Designing a minibinder against ribosomal protein bS6

Target, small ribosomal subunit protein bS6 from Alphaproteobacteria: MALYEHLLIARQDISAQAVDALATHLKTIVEGEGGKVEKQEYWGLRGLAYRIKKNRKGHYVLLNINAPAKAVIELERQLKINEDVLRFLTVKVEAFEVSSNKARRDDRADKPEAENTEELV

Starting binder, a helical design of 64 residues: NLFEEIIRYLKENGPPSKEDAIAILAEFKAEVEDPEDRKQYKKAAKYIREKYGKSPLIEGILKQ

This is the structural model for those sequences.
Amino acid sequence: MALYEHLLIARQDISAQAVDALATHLKTIVEGEGGKVEKQEYWGLRGLAYRIKKNRKGHYVLLNINAPAKAVIELERQLKINEDVLRFLTVKVEAFEVSSNKARRDDRADKPEAENTEELV
Amino acid sequence: NLFEEIIRYLKENGPPSKEDAIAILAEFKAEVEDPEDRKQYKKAAKYIREKYGKSPLIEGILKQ
Repeated sequence: MALYEHLLIARQDISAQAVDALATHLKTIVEGEGGKVEKQEYWGLRGLAYRIKKNRKGHYVLLNINAPAKAVIELERQLKINEDVLRFLTVKVEAFEVSSNKARRDDRADKPEAENTEELV
Repeated sequence: NLFEEIIRYLKENGPPSKEDAIAILAEFKAEVEDPEDRKQYKKAAKYIREKYGKSPLIEGILKQ
């Protein structure tokens, strides 16, 4: 077991839901190898230093992973073949970064998109 | 020279946040192909640490 920080960059044009599904998939891989994702942090849709596969921006996601090295090996293997992933970086660390950027209590970046007022309009 | 490319980008685009500087390291990781590239990549990580402060991710890069 060791600690890893993993930074993932996903294609600009996938939905926030697809980004979350990707992170959940990675979490499942880590857990399947006997590890745990201790934190998931969305850094937003940010500009890239250069174009990657015709993208000018990418979705940045940070994962704090506590797992055996084989979990990271499998995680990276699957990321290399995922067409929604532009770049990733996994680094073994002695401790996770302490972040003041905490999720809100209702765990949303912005308001829910569900609009159920069609009967009024 | 990979180090110079990373540093030039950081200077030309103004001082990014620490997160932005770290993100650039993730973008350029795929450009590291040989031992000289790795040396240059570590130089860039040291520069970012000095300018923007420590992070576990940067320290891990420097140990590789």

The site lay on the target's β-strands and neighbouring loops. The binder's helix 2 ran across target Trp43, Arg46, Tyr60, Leu7, Leu89 and Arg87, and met the loop holding Leu48, Ala49 and Tyr50. Its helix 4 rested near target Glu5, Val91 and residues 93 to 97. All structures and changes in binding described here were computed, not measured. Every swap was made in the binder, starting from the best design so far.

Round 1. The interface after Phe28Met + Glu31Asp + Leu57Gln was predicted to be far less stable, and the variant had no reliable pose. Binder Phe28 had packed on target Ala49 and Tyr50, Glu31 had bonded to target Tyr50 and Arg87, and Leu57 had covered target Leu89 and Val91. Losing a ring, shortening an acid and making a hydrophobic contact polar could each have contributed.

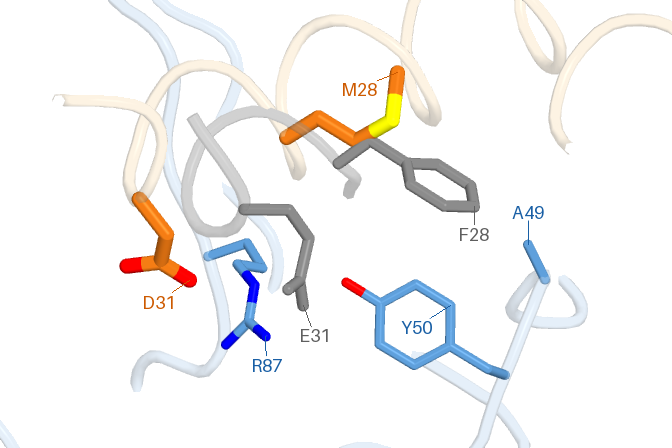
Glu31Asp and Phe28Met laid onto the starting pose near target Ala49, Tyr50 and Arg87, with old side chains gray, new ones orange and target residues blue. Only one of the repeated predictions is pictured each time, with dashes for its possible hydrogen bonds; only those that persist from model to model count as bonds in the text.

Round 2. With Ala30Val, predicted binding weakened sharply. Binder Ala30, on helix 2, had packed against target Arg87, whereas the valine variant could not be placed with confidence. The spot may have had room for little more than a methyl group, and β-branched valine also suits a helix less well.

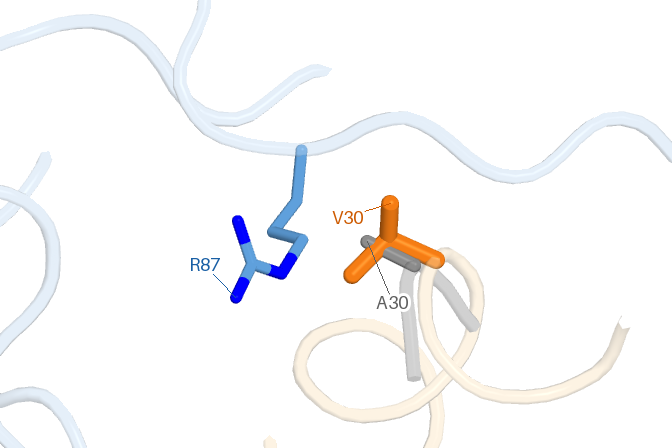
Ala30Val beside target Arg87.

Round 3. Leu25Ile + Lys29Phe + Lys54Arg made the modelled binder much less sticky, leaving its position uncertain. Of the three, only binder Lys29 had made a firm contact, with target Leu89. Lys54 had grazed target Glu97, and Leu25 had no regular partner. A rigid ring at 29 or a branched residue at 25 may have disturbed helix 2, but the contacts did not settle the cause.

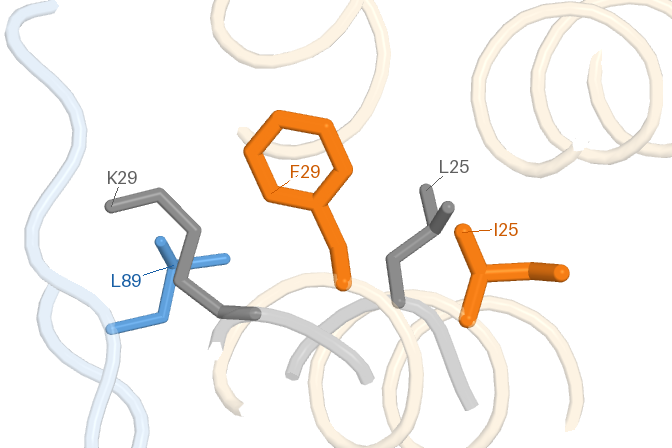
Lys29Phe and Leu25Ile near target Leu89.

Round 4. Glu19Val + Ala23Trp + Glu31Val gave a binder expected to bind far more weakly than the starting design, with no dependable pose. Binder Glu19 had lain on target Trp43, and Ala23 on target Tyr60. Tryptophan may have been too large for the space at 23, while valine at 31 could not form glutamate's bonds to target Tyr50 and Arg87.

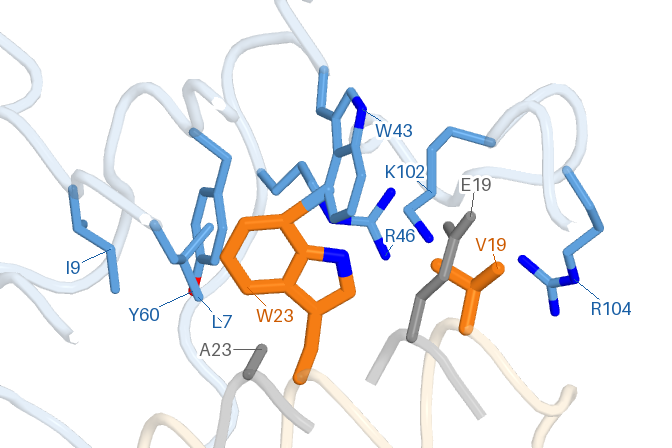
Ala23Trp and Glu19Val near target Trp43, Arg46 and Tyr60.

Round 5. Glu27Gln was beneficial for predicted binding and was carried forward. Binder Glu27, on helix 2, had packed on target Leu48 and Ala49 and hydrogen-bonded to the Ala49 backbone. Glutamine kept these contacts, added packing on target Tyr50 and Ile52, and bonded to the Tyr50 backbone too. Bonds to target Tyr60 and Arg87 were lost, as were the binder's Glu31 salt bridge and Tyr9 hydrogen bond. A neutral amide, able to both donate and accept hydrogen bonds, probably suited this partly hydrophobic pocket better than a charge.

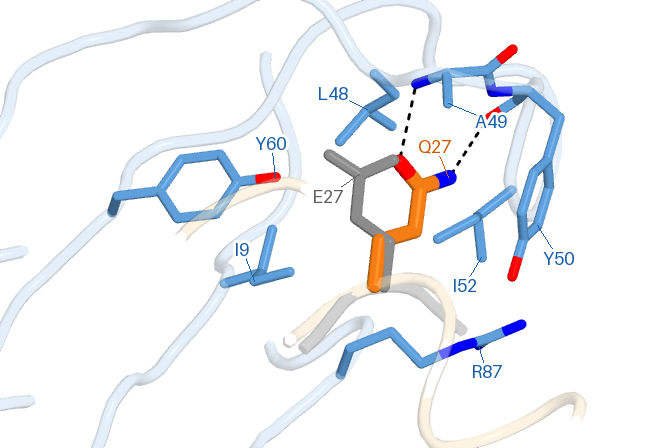
Glu27Gln among target Leu48, Ala49, Tyr50, Ile52, Tyr60 and Arg87.

Round 6. The modelled interface after Ala23Gly was about as stable as before, so alanine stayed. Without the methyl that had packed on target Tyr60, binder residue 23 only brushed target Leu7, Ile9 and Tyr60. Binder Ser17 gained a hydrogen bond to target Arg46 and Gln27 reached target Ile9 and Tyr60, while binder Glu19 lost a salt bridge and Ala26 lost some packing. These changes apparently balanced out.

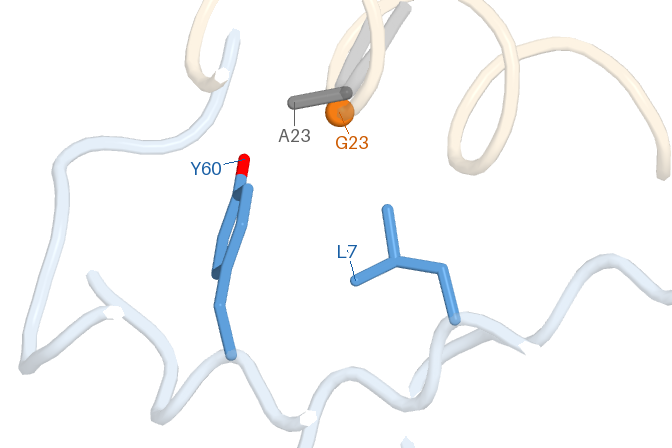
Ala23Gly beside target Leu7 and Tyr60.

Round 7. With Gln27Asn, computed binding fell steeply. Asparagine still bonded to the backbone of target Ala49 and picked up a bond to Tyr60, but it lost glutamine's packing on Tyr50 and Ile52 and the bond to the Tyr50 backbone. The same amide, one carbon shorter, seemed unable to reach far enough along the target's loop.

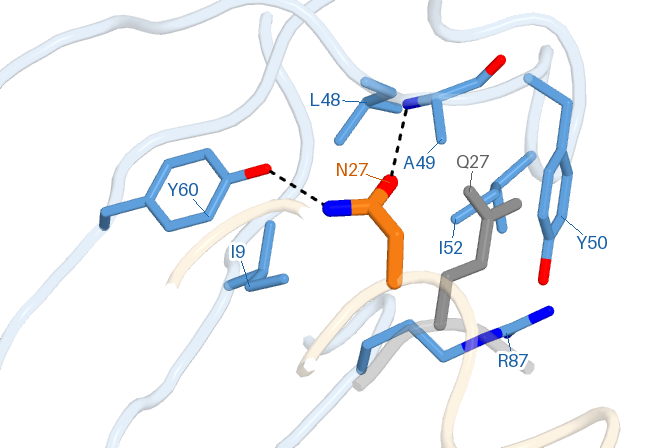
Gln27Asn among target Leu48, Ala49, Tyr50, Ile52 and Tyr60.

Round 8. Tyr9Met + Glu19Tyr + Ala23Tyr rendered the binder far less sticky in the prediction, and no convincing complex formed. Binder Tyr9, on helix 1, had packed on target Ala49. Glu19 had lain on target Trp43 and paired with Arg46, though close to the like charge of Glu41. Two tyrosines a helical turn apart may have crowded the surface around target Trp43 and Tyr60.

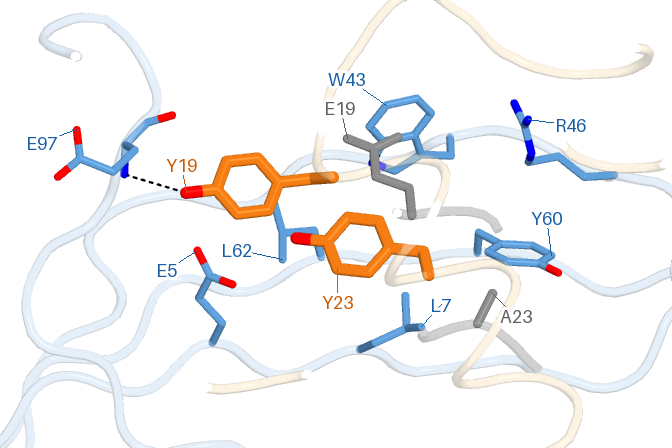
Ala23Tyr and Glu19Tyr near target Trp43, Arg46 and Tyr60.

Round 9. The Lys63His variant was predicted to bind about as strongly as the best design so far, and was not kept. Binder Lys63, at the end of helix 4, had formed a salt bridge with target Glu94, while histidine found no lasting partner. That ion pair probably contributed little, as is common for those exposed to water.

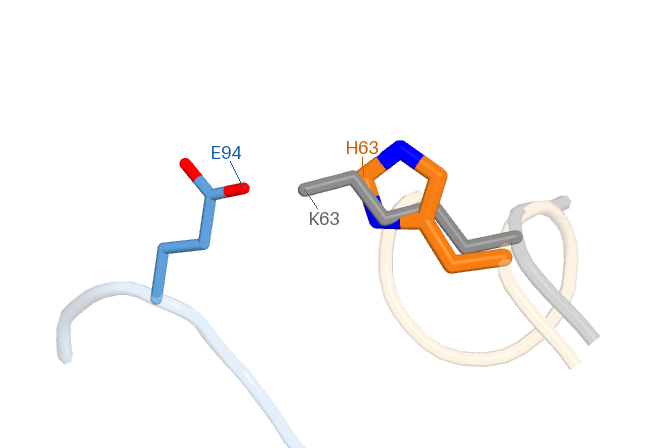
Lys63His near target Glu94.

Round 10. Ala23Ile + Lys54Asp + Lys63Arg was harmful to predicted binding. Binder Ile23 touched target Trp43 and Arg46 as well as Tyr60, and Arg63 kept the bridge to target Glu94. Binder Asp54 lost lysine's light contact with target Glu97. The wider packing brought no net gain, perhaps because isoleucine propped helix 2 away from the sheet or because the new acid faced an acidic region.

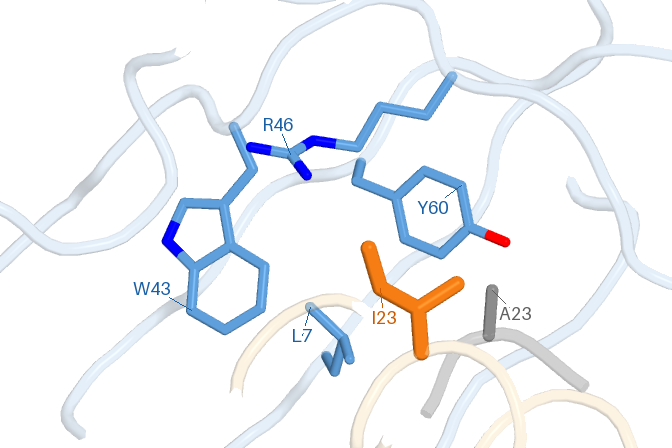
Ala23Ile beside target Trp43, Arg46 and Tyr60.

Round 11. The computed interface after Ala30Phe + Pro56Phe + Leu57Tyr was much less stable, with no trustworthy pose. Binder Pro56 had nestled against target Glu5, Val93, Ala95, Phe96 and Glu97, with Leu57 beside it on target Glu5 and Val91. Three new rings may have been too much bulk. Since valine alone had been poorly tolerated at 30, phenylalanine against target Arg87 was a particular suspect.

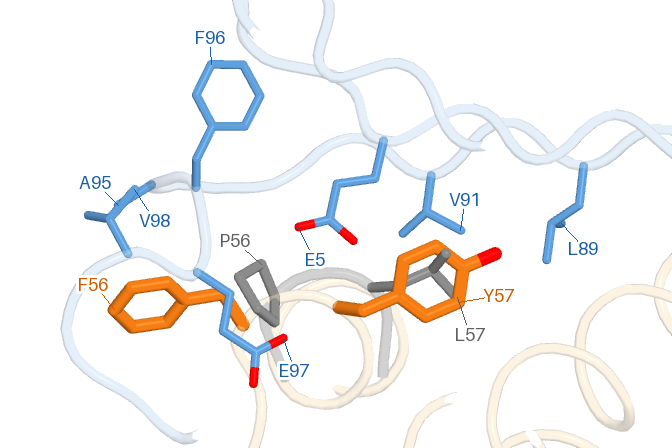
Pro56Phe and Leu57Tyr near target Glu5, Val91, Phe96 and Glu97.

Round 12. With Tyr9Trp + Ala23Asn + Ala26Gly, expected binding dropped a long way and the binder's placement became unclear. Binder Tyr9 had touched target Ala49, Ala23 target Tyr60, and Ala26 target Leu7 and Leu89. Glycine removed the methyl from that leucine patch, and asparagine brought a polar group to a largely nonpolar spot. Both also favor helices less than alanine, though neither was tested alone.

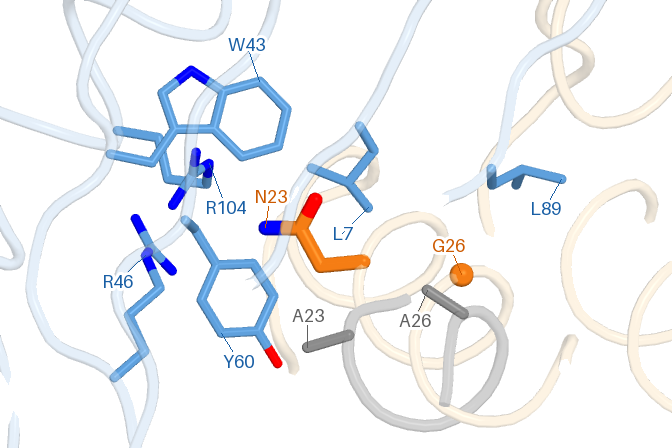
Ala23Asn and Ala26Gly near target Leu7, Tyr60 and Leu89.

Round 13. Glu19Gln + Ile24Tyr + Lys46Arg made the modelled binder stickier, and all three swaps were kept. Binder Gln19 stayed on target Trp43 and traded the salt bridge with target Arg46 for packing and a hydrogen bond, without a negative charge near target Glu41. Binder Tyr24 packed on target Ala49, which isoleucine had only skimmed. The binder's own Arg46, on helix 3, made no consistent contact. Binder Glu31 regained its bridge to target Arg87, while Gln27 loosened from target Tyr50. Relieved repulsion and firmer packing were both plausible causes.

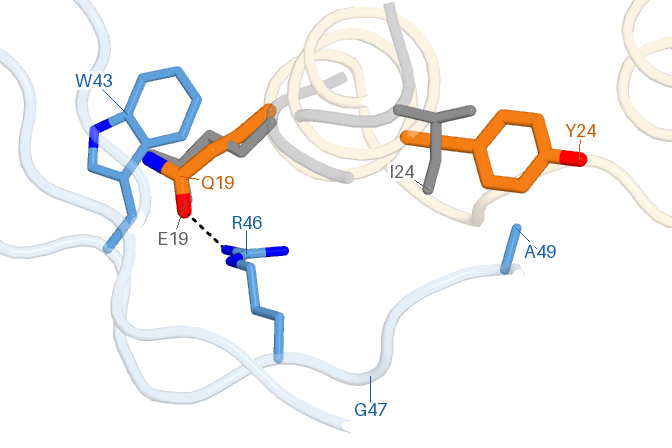
Glu19Gln and Ile24Tyr near target Trp43, Arg46, Gly47 and Ala49.

Round 14. Ala23Gly + Ala26Val + Leu57Met gave a binder predicted to bind more strongly, and it became the best design so far. Binder Ala26 had by then touched only target Leu89, but valine also reached Leu7, Ile9, Arg87 and Phe88. Binder Met57 kept the packing on target Glu5 and Val91, added Leu89, and bonded to Glu5 through its backbone. Gly23 gave up most of alanine's contacts, while binder Asn13 and Ser17 gained hydrogen bonds to target Ala49 and Arg46. Glycine alone had made little difference earlier, so the gain more likely came from fuller hydrophobic packing at 26 or 57, possibly helped by the room at 23.

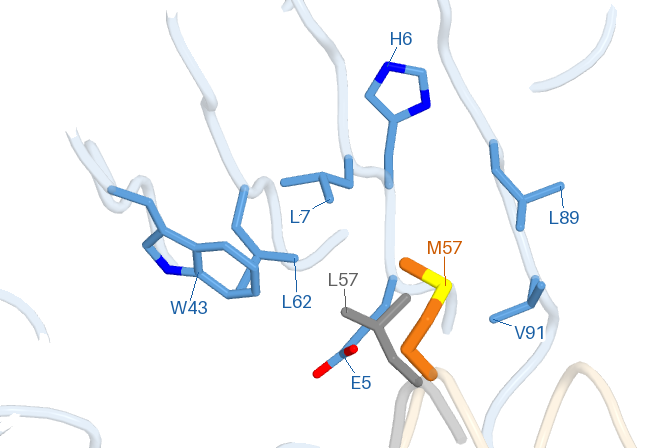
Leu57Met near target Glu5, Leu7, Leu89 and Val91.

Round 15. Gln27Leu + Lys29Tyr + Met57Tyr was detrimental to computed binding. Binder Leu27 packed widely on the target's loop, but could not form glutamine's hydrogen bonds to the Ala49 and Tyr50 backbone. Binder Tyr29 stayed on target Leu89, and Tyr57 added packing on target Leu7 and a bond to the Leu89 backbone. Binder Asn13 also lost its hydrogen bond. The extra packing may not have repaid the missing polar contacts.

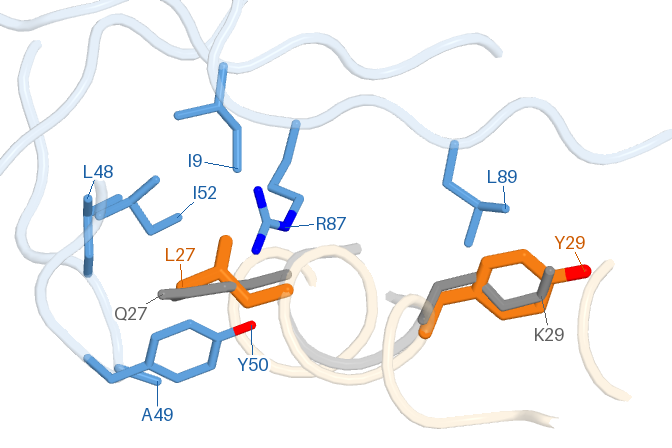
Gln27Leu and Lys29Tyr near target Ala49, Tyr50, Ile52, Arg87 and Leu89.

Round 16. The interface after Asp20Ser + Gly23Arg + Lys54His was predicted to be less stable. Binder Ser20 lost aspartate's salt bridge with target Arg46, and binder Arg23, though packed on target Trp43 and Tyr60, put a positive charge beside that same arginine. Binder Ser17 lost its bond to it as well, and His54 had no regular contact. Replacing attraction with repulsion at target Arg46 was the likeliest explanation.

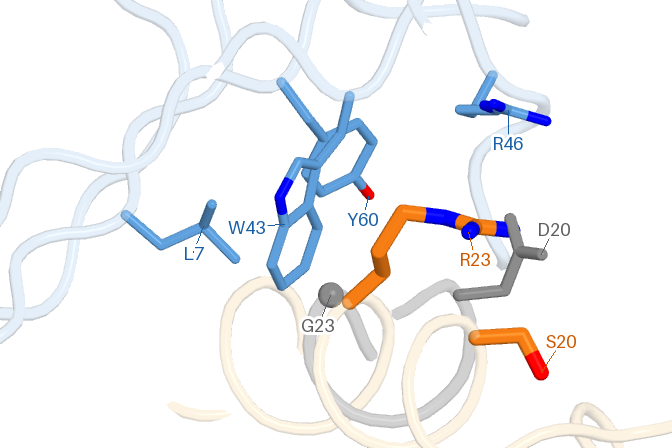
Gly23Arg and Asp20Ser near target Trp43, Arg46 and Tyr60.

Round 17. With Tyr9Phe + Asp20Glu + Gln27Glu, modelled binding weakened. Binder Phe9 packed on target Ala49 and Tyr50 as tyrosine had. Binder Glu20 still touched target Arg46 but no longer formed the salt bridge, and binder Lys18 lost its bridge to target Glu97. Glu27 kept glutamine's contacts, so any cost there probably came from burying a charge, in keeping with round 5.

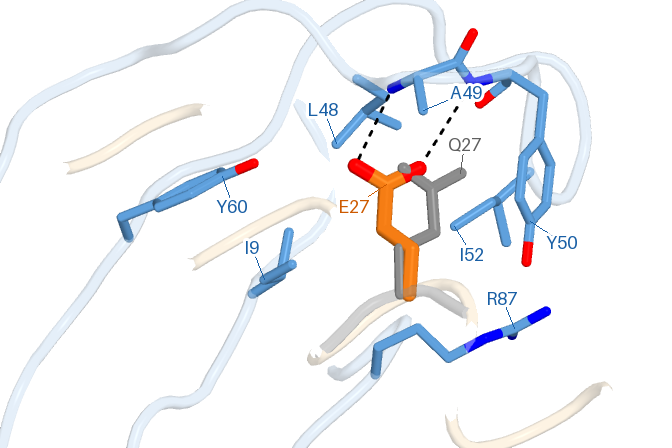
Gln27Glu among target Leu48, Ala49, Tyr50, Ile52 and Arg87.

Round 18. Lys18Met + Gln27Ser + Glu31Lys left the binder less sticky by prediction. Binder Met18 lost the salt bridge to target Glu97. Binder Ser27 stayed against target Tyr50, but lost the packing on Ala49 and Ile52 and both bonds to the loop's backbone. Binder Lys31 packed on target Tyr50 without glutamate's hydrogen bond. Each swap removed a polar contact, and the losses may have added up.

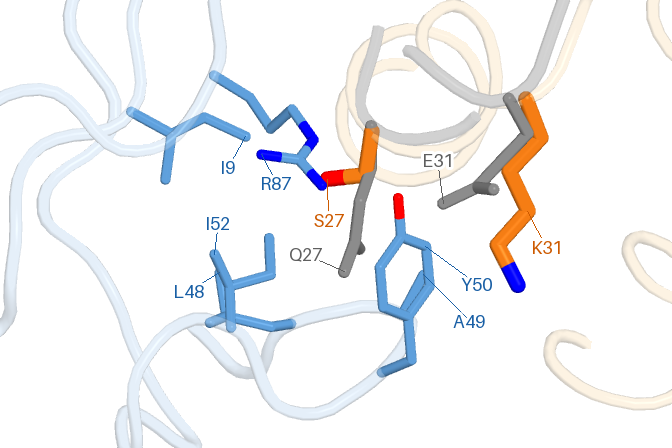
Gln27Ser and Glu31Lys near target Ala49, Tyr50, Ile52 and Arg87.

The best design overall came from round 14 and carried Glu19Gln + Ala23Gly + Ile24Tyr + Ala26Val + Glu27Gln + Lys46Arg + Leu57Met. It was predicted to bind far better than the starting design, with a confidently modelled interface.

Final binder: NLFEEIIRYLKENGPPSKQDAIGYLVQFKAEVEDPEDRKQYKKAARYIREKYGKSPMIEGILKQ

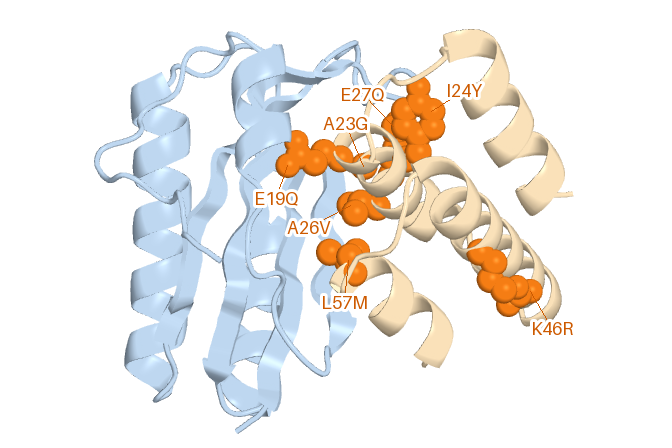
The final complex, with the target pale blue, the binder pale orange and side chains that differ from the start as orange spheres.

The predictions favored an interface carried by the binder's helix 2, with support from helix 4. The clearest preference was glutamine at binder position 27, neutral and long enough to bond to the backbone of target Ala49 and Tyr50 while packing on Ile52. In single swaps it outperformed both glutamate and asparagine. Alanine was likewise favored over valine at 30, against target Arg87. At 23, facing target Tyr60, glycine and alanine both served, and every variant with something larger fared worse, although always alongside other swaps.

Combined swaps gave less certain support for moderate hydrophobic side chains on the target's sheet: binder Val26 over Leu7, Ile9 and Leu89, and binder Met57, next to Pro56, over Leu89 and Val91. They also favored binder Tyr24 on target Ala49, and binder Gln19 and Asp20 around target Arg46. The salt bridge from binder Lys63 appeared dispensable. The predictions argued against bulk at binder positions 23 and 30, a shorter or acidic side chain at 27, and positive charge beside target Arg46.